The target is an exonuclease domain-containing protein from Vibrio.

Target sequence: MKFWYIDVEISGTRAFDEVIEVAIIEVTSDNSNCNWIFDSLIAGVDSITPSQESLTGISMNDLSQQGLPSIDLVVQHLLSIPKDTILVSYSLQFDLDFICHTAELYGNEKLTGKGFQGICLLNEVKALTGKHVSLDDALGIVRMNHRASVDAKLHFELHKRIRRRKRTNSSLFIANRTPSILI

Starting nanobody, numbered sequentially along the chain: QVQLVESGGGVVQPGRSLRLSCAASGSTISNYLMGWYRQAPGKQRELVASISKDSEYINYADSVKGRFTISRDNSKNTMYLQMNSLKPEDTAVYYCYALRQPDFDTPPTGPRNYWGQGTQVTVSS

Computed backbone of the complex, before any changes:
Amino acid sequence: MKFWYIDVEISGTRAFDEVIEVAIIEVTSDNSNCNWIFDSLIAGVDSITPSQESLTGISMNDLSQQGLPSIDLVVQHLLSIPKDTILVSYSLQFDLDFICHTAELYGNEKLTGKGFQGICLLNEVKALTGKHVSLDDALGIVRMNHRASVDAKLHFELHKRIRRRKRTNSSLFIANRTPSILI
Amino acid sequence: QVQLVESGGGVVQPGRSLRLSCAASGSTISNYLMGWYRQAPGKQRELVASISKDSEYINYADSVKGRFTISRDNSKNTMYLQMNSLKPEDTAVYYCYALRQPDFDTPPTGPRNYWGQGTQVTVSS
């Protein structure tokens, strides 16, 4: 059994905003083998909101110099996810919704209706503590900015803590994309 | 910093085959996700195929599945695209692409995305 820890950064929360960074790491369930599946900026969006630029440190110039032409490579990796692999993120449905939305803006509907076995760490933390807290608060850390590669590793660290505490498997669910039909 | 040079492009008739090569220098490709993109005249650059650093994850665009095969030989620092049953719609400039993926424990530094100069593939009767 393997886990894919994913995170995205976005240009904002407006209707035309897009994913601008994706990171995915693969970790074996014994935590012994860790590999990058994907880590890149994604170009295409016209602007990044000032609040998101401040949060991430990602500029439009970074996207033009280092961004992939589209999210299609991310979509292909997700479509090729092995059947016994569990997708993990702090806010998993949010990440998948934004990836799907970004792909659909450019006519790519291949993720529409696809279900994933997933773990939403926000829900795990809320179940354990009774509180809705940020990733940083759940880990007890303070950071200057947020990048997808750092956050994907932090998802892995938090999941390790939860698994030790429960000594059981995390809750599983089928993550669904918006605006896609729920499965 | 890796440099990428494509070769093997040319003009062929429909139904024929070509093999593209992407030779890397300046760094080993063992730490890179590699891929092929193509750009037809008046179109955006599109993903054709990708291959992970350990060849465990291989992806194809729907339009080339079953006809094209991506591969890599890390000992020769080279990636390949075997293109069979070529069609006129495969006509494009083909670009080698590399995405640097650092060691898990080492923070990434410097540029991560690298492109070749492109090689022309023309399929016409």

All structures and outcomes here are computed predictions, and no affinity has been measured.

## Design 1

Does N59→I, in the binder's CDR2, improve predicted binding to the target?

Result: Yes, by a large margin. N59 rests against Q76 and hydrogen-bonds to S80 on a target helix. Isoleucine gives up that bond but touches H77 as well as Q76, suggesting that nonpolar packing is worth more here than the polar link. This design becomes the current lead.

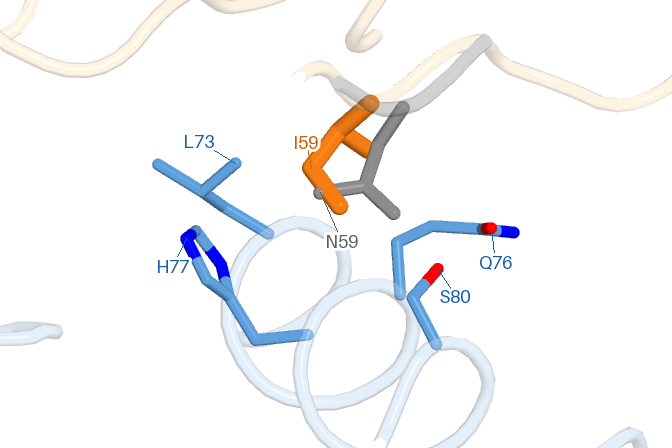
N59→I beside target L73, Q76, H77 and S80, with the old side chain gray, the new one orange and target residues blue. Each close-up shows one of several predicted models, with close polar atoms joined by dashes; the text counts only contacts that most of the models share.

## Design 2

Which direction does predicted binding move with L99→R in CDR3?

Result: Sharply downward. L99 lies against F38 and S40 on a target strand. With arginine, the binder has no reliably modelled position, so its contacts cannot be read. A long, charged side chain may fit poorly where leucine packs. L99 stays.

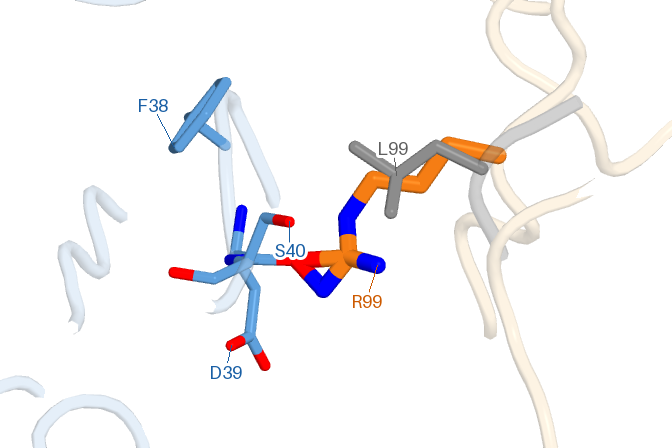
L99→R near target F38, D39 and S40.

## Design 3

What happens to predicted binding when the binder carries F104→Y in CDR3?

Result: It stays about level. Tyrosine keeps phenylalanine's packing with target I25, C34, K153 and F156, and its backbone hydrogen bond to K153. It adds a hydrogen bond to target E157, and binder N113 gains one to target Q66, without evident benefit. The shared aromatic ring probably does the work. The lead keeps F104.

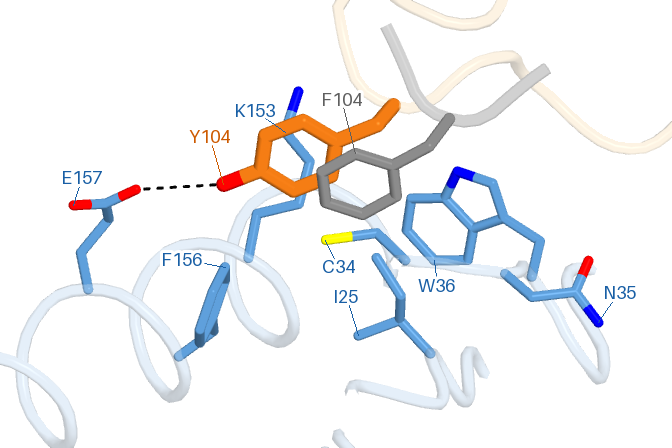
F104→Y among target I25, C34, K153, F156 and E157.

## Design 4

Does E56→K in CDR2 improve predicted binding?

Result: Yes. E56 forms a salt bridge with target K2 but also sits near the negative charge of target E26. Lysine makes no persistent contact in this model, so relief from repulsion by E26 may outweigh the lost bridge. The current lead now carries I59 and K56.

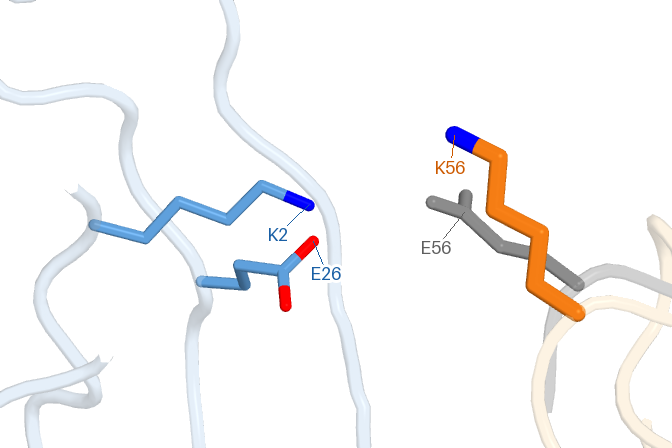
E56→K near target K2 and E26.

## Design 5

Which direction does predicted binding move with I59→N?

Result: Downward. Asparagine regains the hydrogen bond to target S80 and loses contact with H77, while binder N113 stops packing against target Q66. The reversal agrees with Design 1: this helix surface seems to prefer a nonpolar partner. I59 stays.

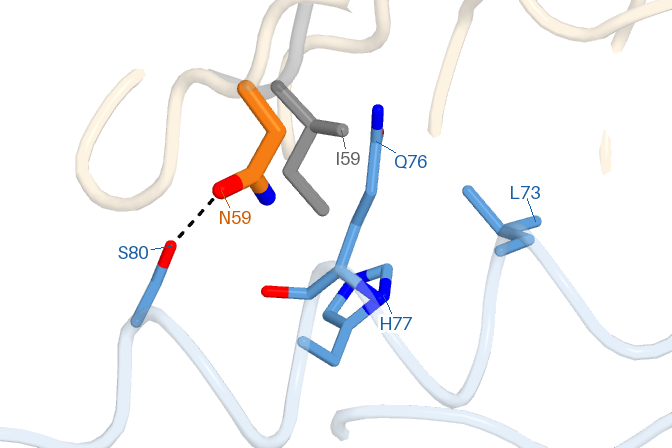
I59→N beside target Q76, H77 and S80.

## Design 6

What happens to predicted binding when the binder carries L33→Q in CDR1 together with I59→P?

Result: It deteriorates greatly. L33 only grazes target I37, L73 and H77, whereas glutamine hydrogen-bonds to H77. Proline still touches target Q76 but no longer H77, and its ring could strain the binder's backbone. The loss cannot be assigned to either substitution, and neither is kept.

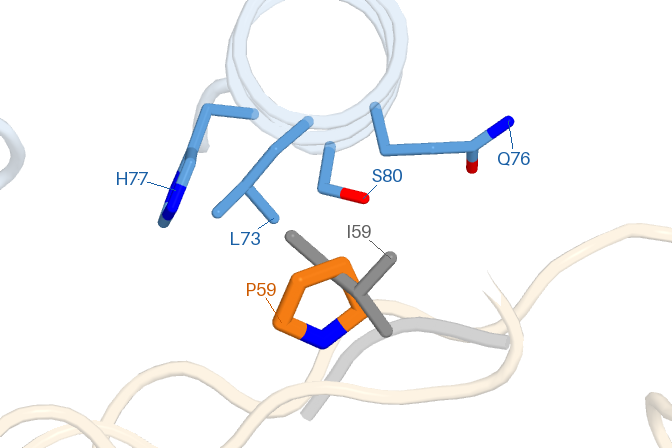
I59→P beside target Q76 and H77.

## Design 7

Does Y57→H in CDR2, combined with R112→F in CDR3, improve predicted binding?

Result: No, it makes predicted binding worse. Y57 lies against target W4, E26, I37 and P82 and hydrogen-bonds to E26; the smaller histidine retains only I37. F112 trades arginine's salt bridges with target E21 and D39 for packing on D39, S40, L41 and Q66, while the backbone bond to Q66 survives. Either change could be responsible, and both are dropped.

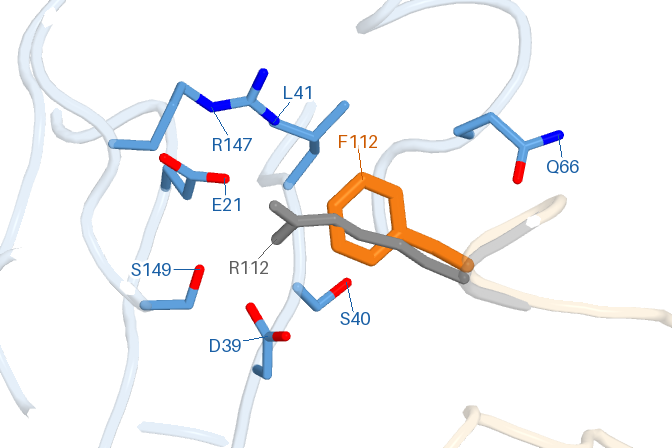
R112→F near target E21, D39, S40, L41 and Q66.

## Design 8

Which direction does predicted binding move with R112→K?

Result: Nowhere; it stays roughly flat. Lysine preserves the salt bridges with target E21 and D39 and the backbone hydrogen bond to Q66, and adds packing against D39. Like arginine, it sits near the positive target residue R147. Similar chemistry gives a similar result, and the lead retains R112.

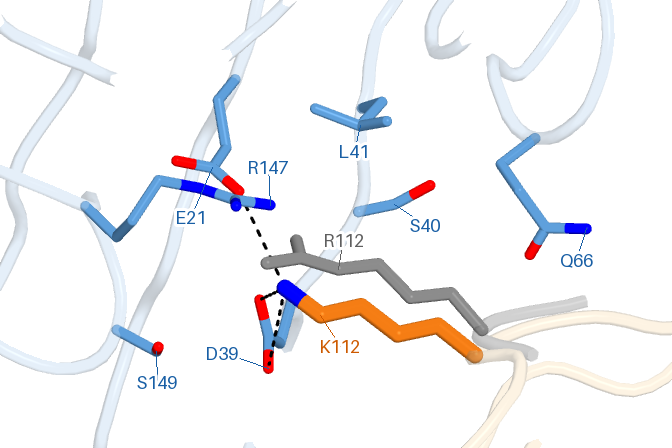
R112→K near target E21, D39, Q66 and R147.

## Design 9

What happens to predicted binding when the binder carries I59→Y?

Result: It falls steeply. Tyrosine touches target Q76 but loses H77, and binder N113 no longer packs against target Q66. A broad ring probably cannot settle against the helix as a compact, branched side chain does. I59 remains.

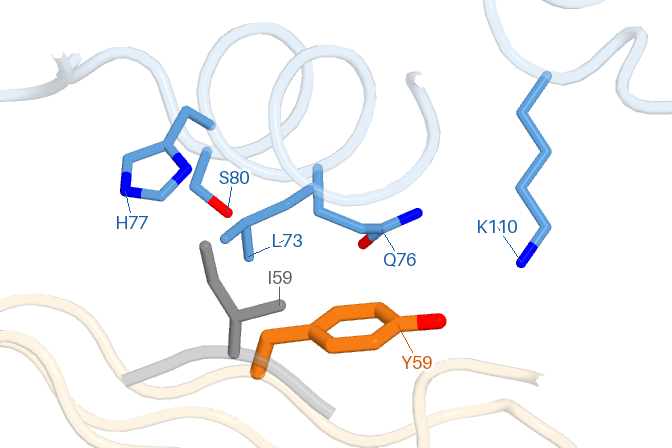
I59→Y beside target Q76, H77 and S80.

## Design 10

Does R112→S improve predicted binding?

Result: No, it is roughly neutral. Serine gives up the salt bridges with target E21 and D39, keeps the backbone hydrogen bond to Q66 and adds a side-chain bond to that residue. It also removes a positive charge near target R147. These effects may cancel, or the salt bridges may simply contribute little. The lead is unchanged.

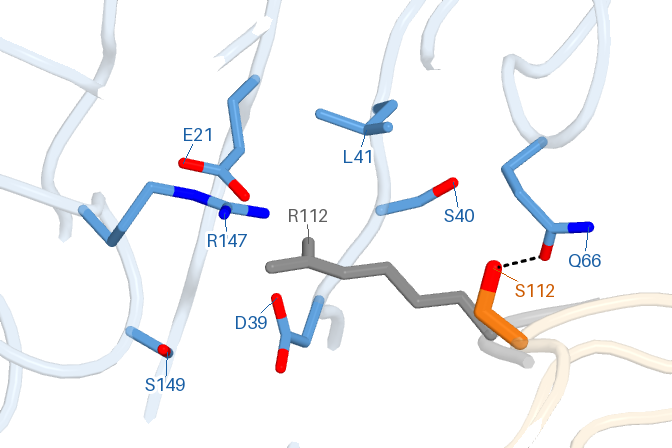
R112→S near target E21, D39, Q66 and R147.

## Design 11

Which direction does predicted binding move with Y57→R and L99→K?

Result: Far downward. R57 forms a salt bridge with target E26 and touches W4, I37 and H77, losing P82. K99 hydrogen-bonds to the backbone of target D39 and still touches S40, but leaves F38. Nearby, binder Q101 loses its hydrogen bonds to the backbone of target W36 and I37, and binder P102 comes away from W36.

Together with Design 2, this suggests that a positive side chain at 99 unsettles CDR3, although R57 may share the blame. Neither substitution is kept.

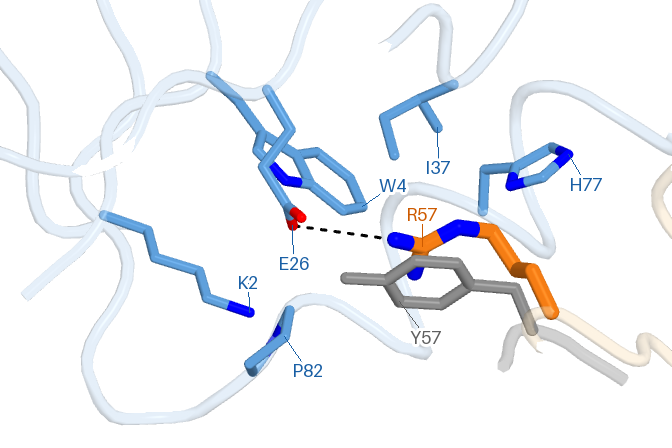
Y57→R near target W4, E26, I37, H77 and P82.

## Design 12

What happens to predicted binding when CDR3 carries P102→H and N113→R?

Result: It deteriorates. P102 packs against target W36, while histidine merely brushes W36 and D39. R113 keeps the backbone bond and packing with target Q66, but its side chain bonds to the backbone of Q65 and G67 instead of Q66. Losing proline's fit and rigidity is a plausible cost, though the pair does not isolate it. Both are set aside.

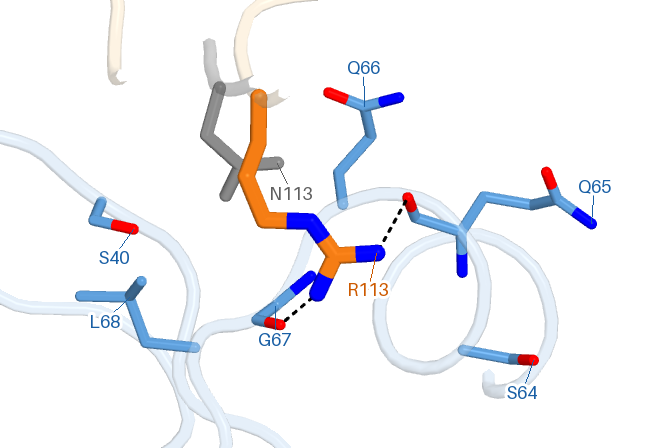
N113→R beside target Q65, Q66 and G67.

## Design 13

Does D54→N together with I59→V, both in CDR2, improve predicted binding?

Result: Yes. D54 has no lasting target contact, whereas neutral asparagine hydrogen-bonds to target N35. Valine maintains packing with target Q76 and H77 using a shorter side chain.

Other contacts shift too. Binder D62 packs against target K110, and binder R112 gains a bond to the D39 backbone while losing its bridge to E21. Binder R45 and Y57 leave target P69 and P82, respectively. This design alone cannot divide the credit. The current lead now carries N54, K56 and V59.

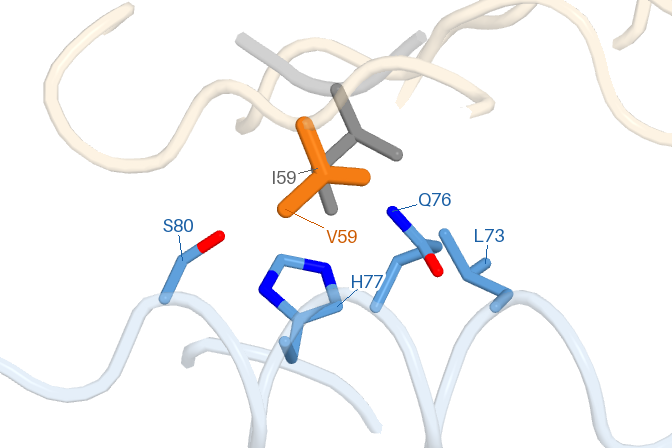
I59→V beside target Q76 and H77.

## Design 14

Which direction does predicted binding move with L33→Y and Y57→R?

Result: Steeply downward. Where leucine makes only glancing contact, Y33 packs against target I37 and H77 and hydrogen-bonds to the I37 backbone. R57 abandons tyrosine's contacts with target E26 and N35, touching W4, I37 and H77 and bonding to H77 and the S80 backbone. Both new side chains reach I37 and H77, so crowding is possible, as is a cost from losing E26. The lead keeps L33 and Y57.

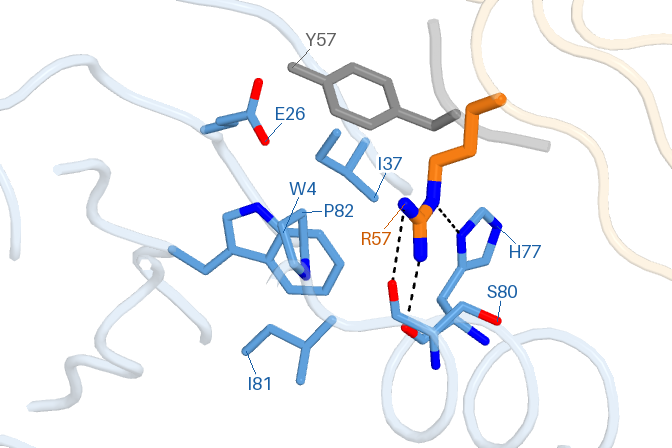
Y57→R near target W4, E26, I37, H77 and S80.

## Design 15

What happens to predicted binding when the binder carries V59→I?

Result: It declines. Both side chains touch target Q76 and H77, so the local contacts do not explain the difference. Elsewhere, binder D62 loses its packing on target K110, and binder R112 loses its bond to the D39 backbone and approaches target R147. Isoleucine's extra carbon may shift how the binder sits. This single substitution indicates that valine contributes to the gain in Design 13, and V59 stays.

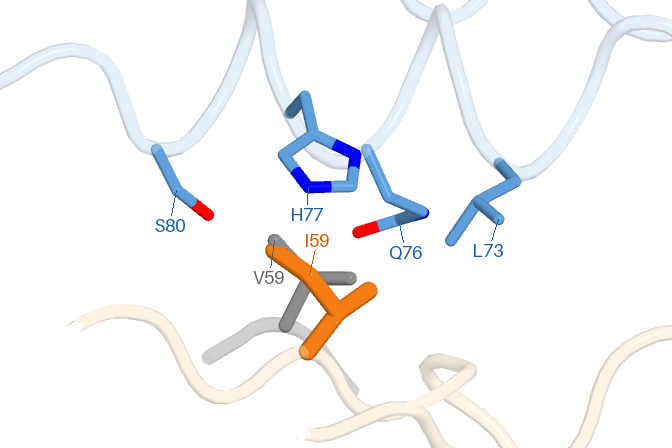
V59→I beside target Q76 and H77.

## Design 16

Does Y57→R with N113→R improve predicted binding?

Result: No, predicted binding gets worse. R57 again leaves target E26 and N35 and hydrogen-bonds to H77 and S80. R113 bonds to the backbone of target Q65 and G67 and lies along Q66, G67 and L68. The new contacts bring no net benefit. Each substitution appears in other unfavorable pairs but never alone, so their separate costs are uncertain. Neither is kept.

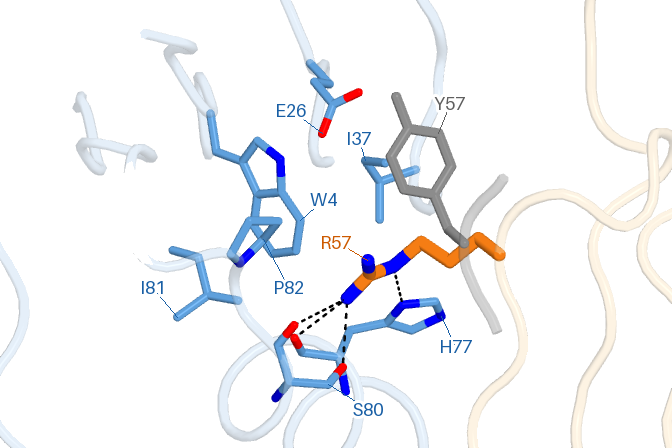
Y57→R near target E26, I37, H77 and S80.

## Design 17

Which direction does predicted binding move with Y97→V at the base of CDR3?

Result: Nowhere; it is essentially flat. Y97 packs against L68 in a target loop, while valine makes no stable target contact. Binder R45 picks up target P69, and binder R112 exchanges its bond to the D39 backbone for a bridge to E21 and packing on L41. The L68 contact seems dispensable, or these shifts offset its loss. The lead retains Y97.

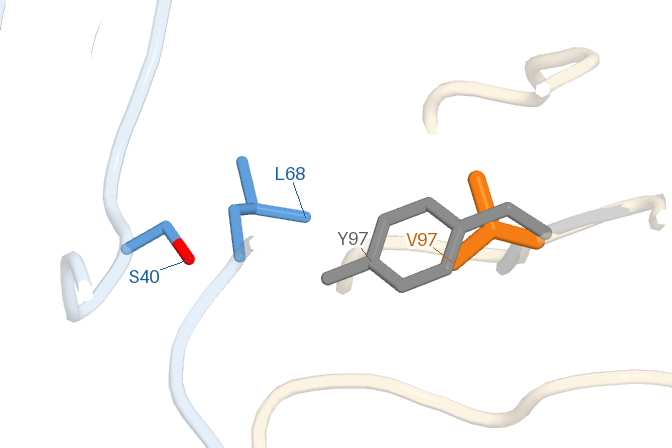
Y97→V near target S40 and L68.

## What the predictions favor

Design 13 is the best overall. It differs from the start by D54→N, E56→K and N59→V, with a confidently modelled interface and much better predicted binding.

Final sequence: QVQLVESGGGVVQPGRSLRLSCAASGSTISNYLMGWYRQAPGKQRELVASISKNSKYIVYADSVKGRFTISRDNSKNTMYLQMNSLKPEDTAVYYCYALRQPDFDTPPTGPRNYWGQGTQVTVSS

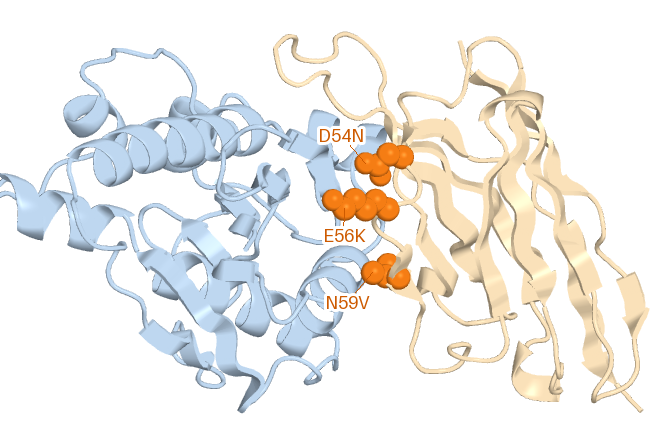
The final complex, with the target pale blue, the binder pale orange and side chains that differ from the start as orange spheres.

Against target Q76 and H77, the predictions favor a small, branched, nonpolar side chain at binder position 59. Valine does best, followed by isoleucine, while asparagine and tyrosine do worse. Near target E26, they favor lysine over glutamate at 56; in the final model, K56 forms a salt bridge with E26 despite lying near target K2. Binder N54 bonds to target N35, though its own benefit is unproven. Tyrosine remains the choice at 57, meeting target E26, N35 and I37, since every pair that replaces it fares worse.

In CDR3, the favored arrangement has leucine at 99 against target S40, proline at 102 against W36, and phenylalanine or tyrosine at 104 among I25, C34, K153 and F156. Binder residues 112 and 113 hold target Q66 through backbone hydrogen bonds. Position 112 accepts arginine, lysine or serine, and 97 tolerates valine. The binder's framework completes the interface, with Y37 and W115 on target P69, L47 on L73 and Q76, and D62 paired with K110.

The predictions argue most clearly against arginine at 99 and a bulky ring at 59. Lysine at 99, proline at 59, histidine at 102, arginine at 113 and replacements for L33 also warrant caution, though that evidence comes only from pairs. Added hydrogen bonds or salt bridges are no guarantee of better predicted binding here, especially when they cost existing packing.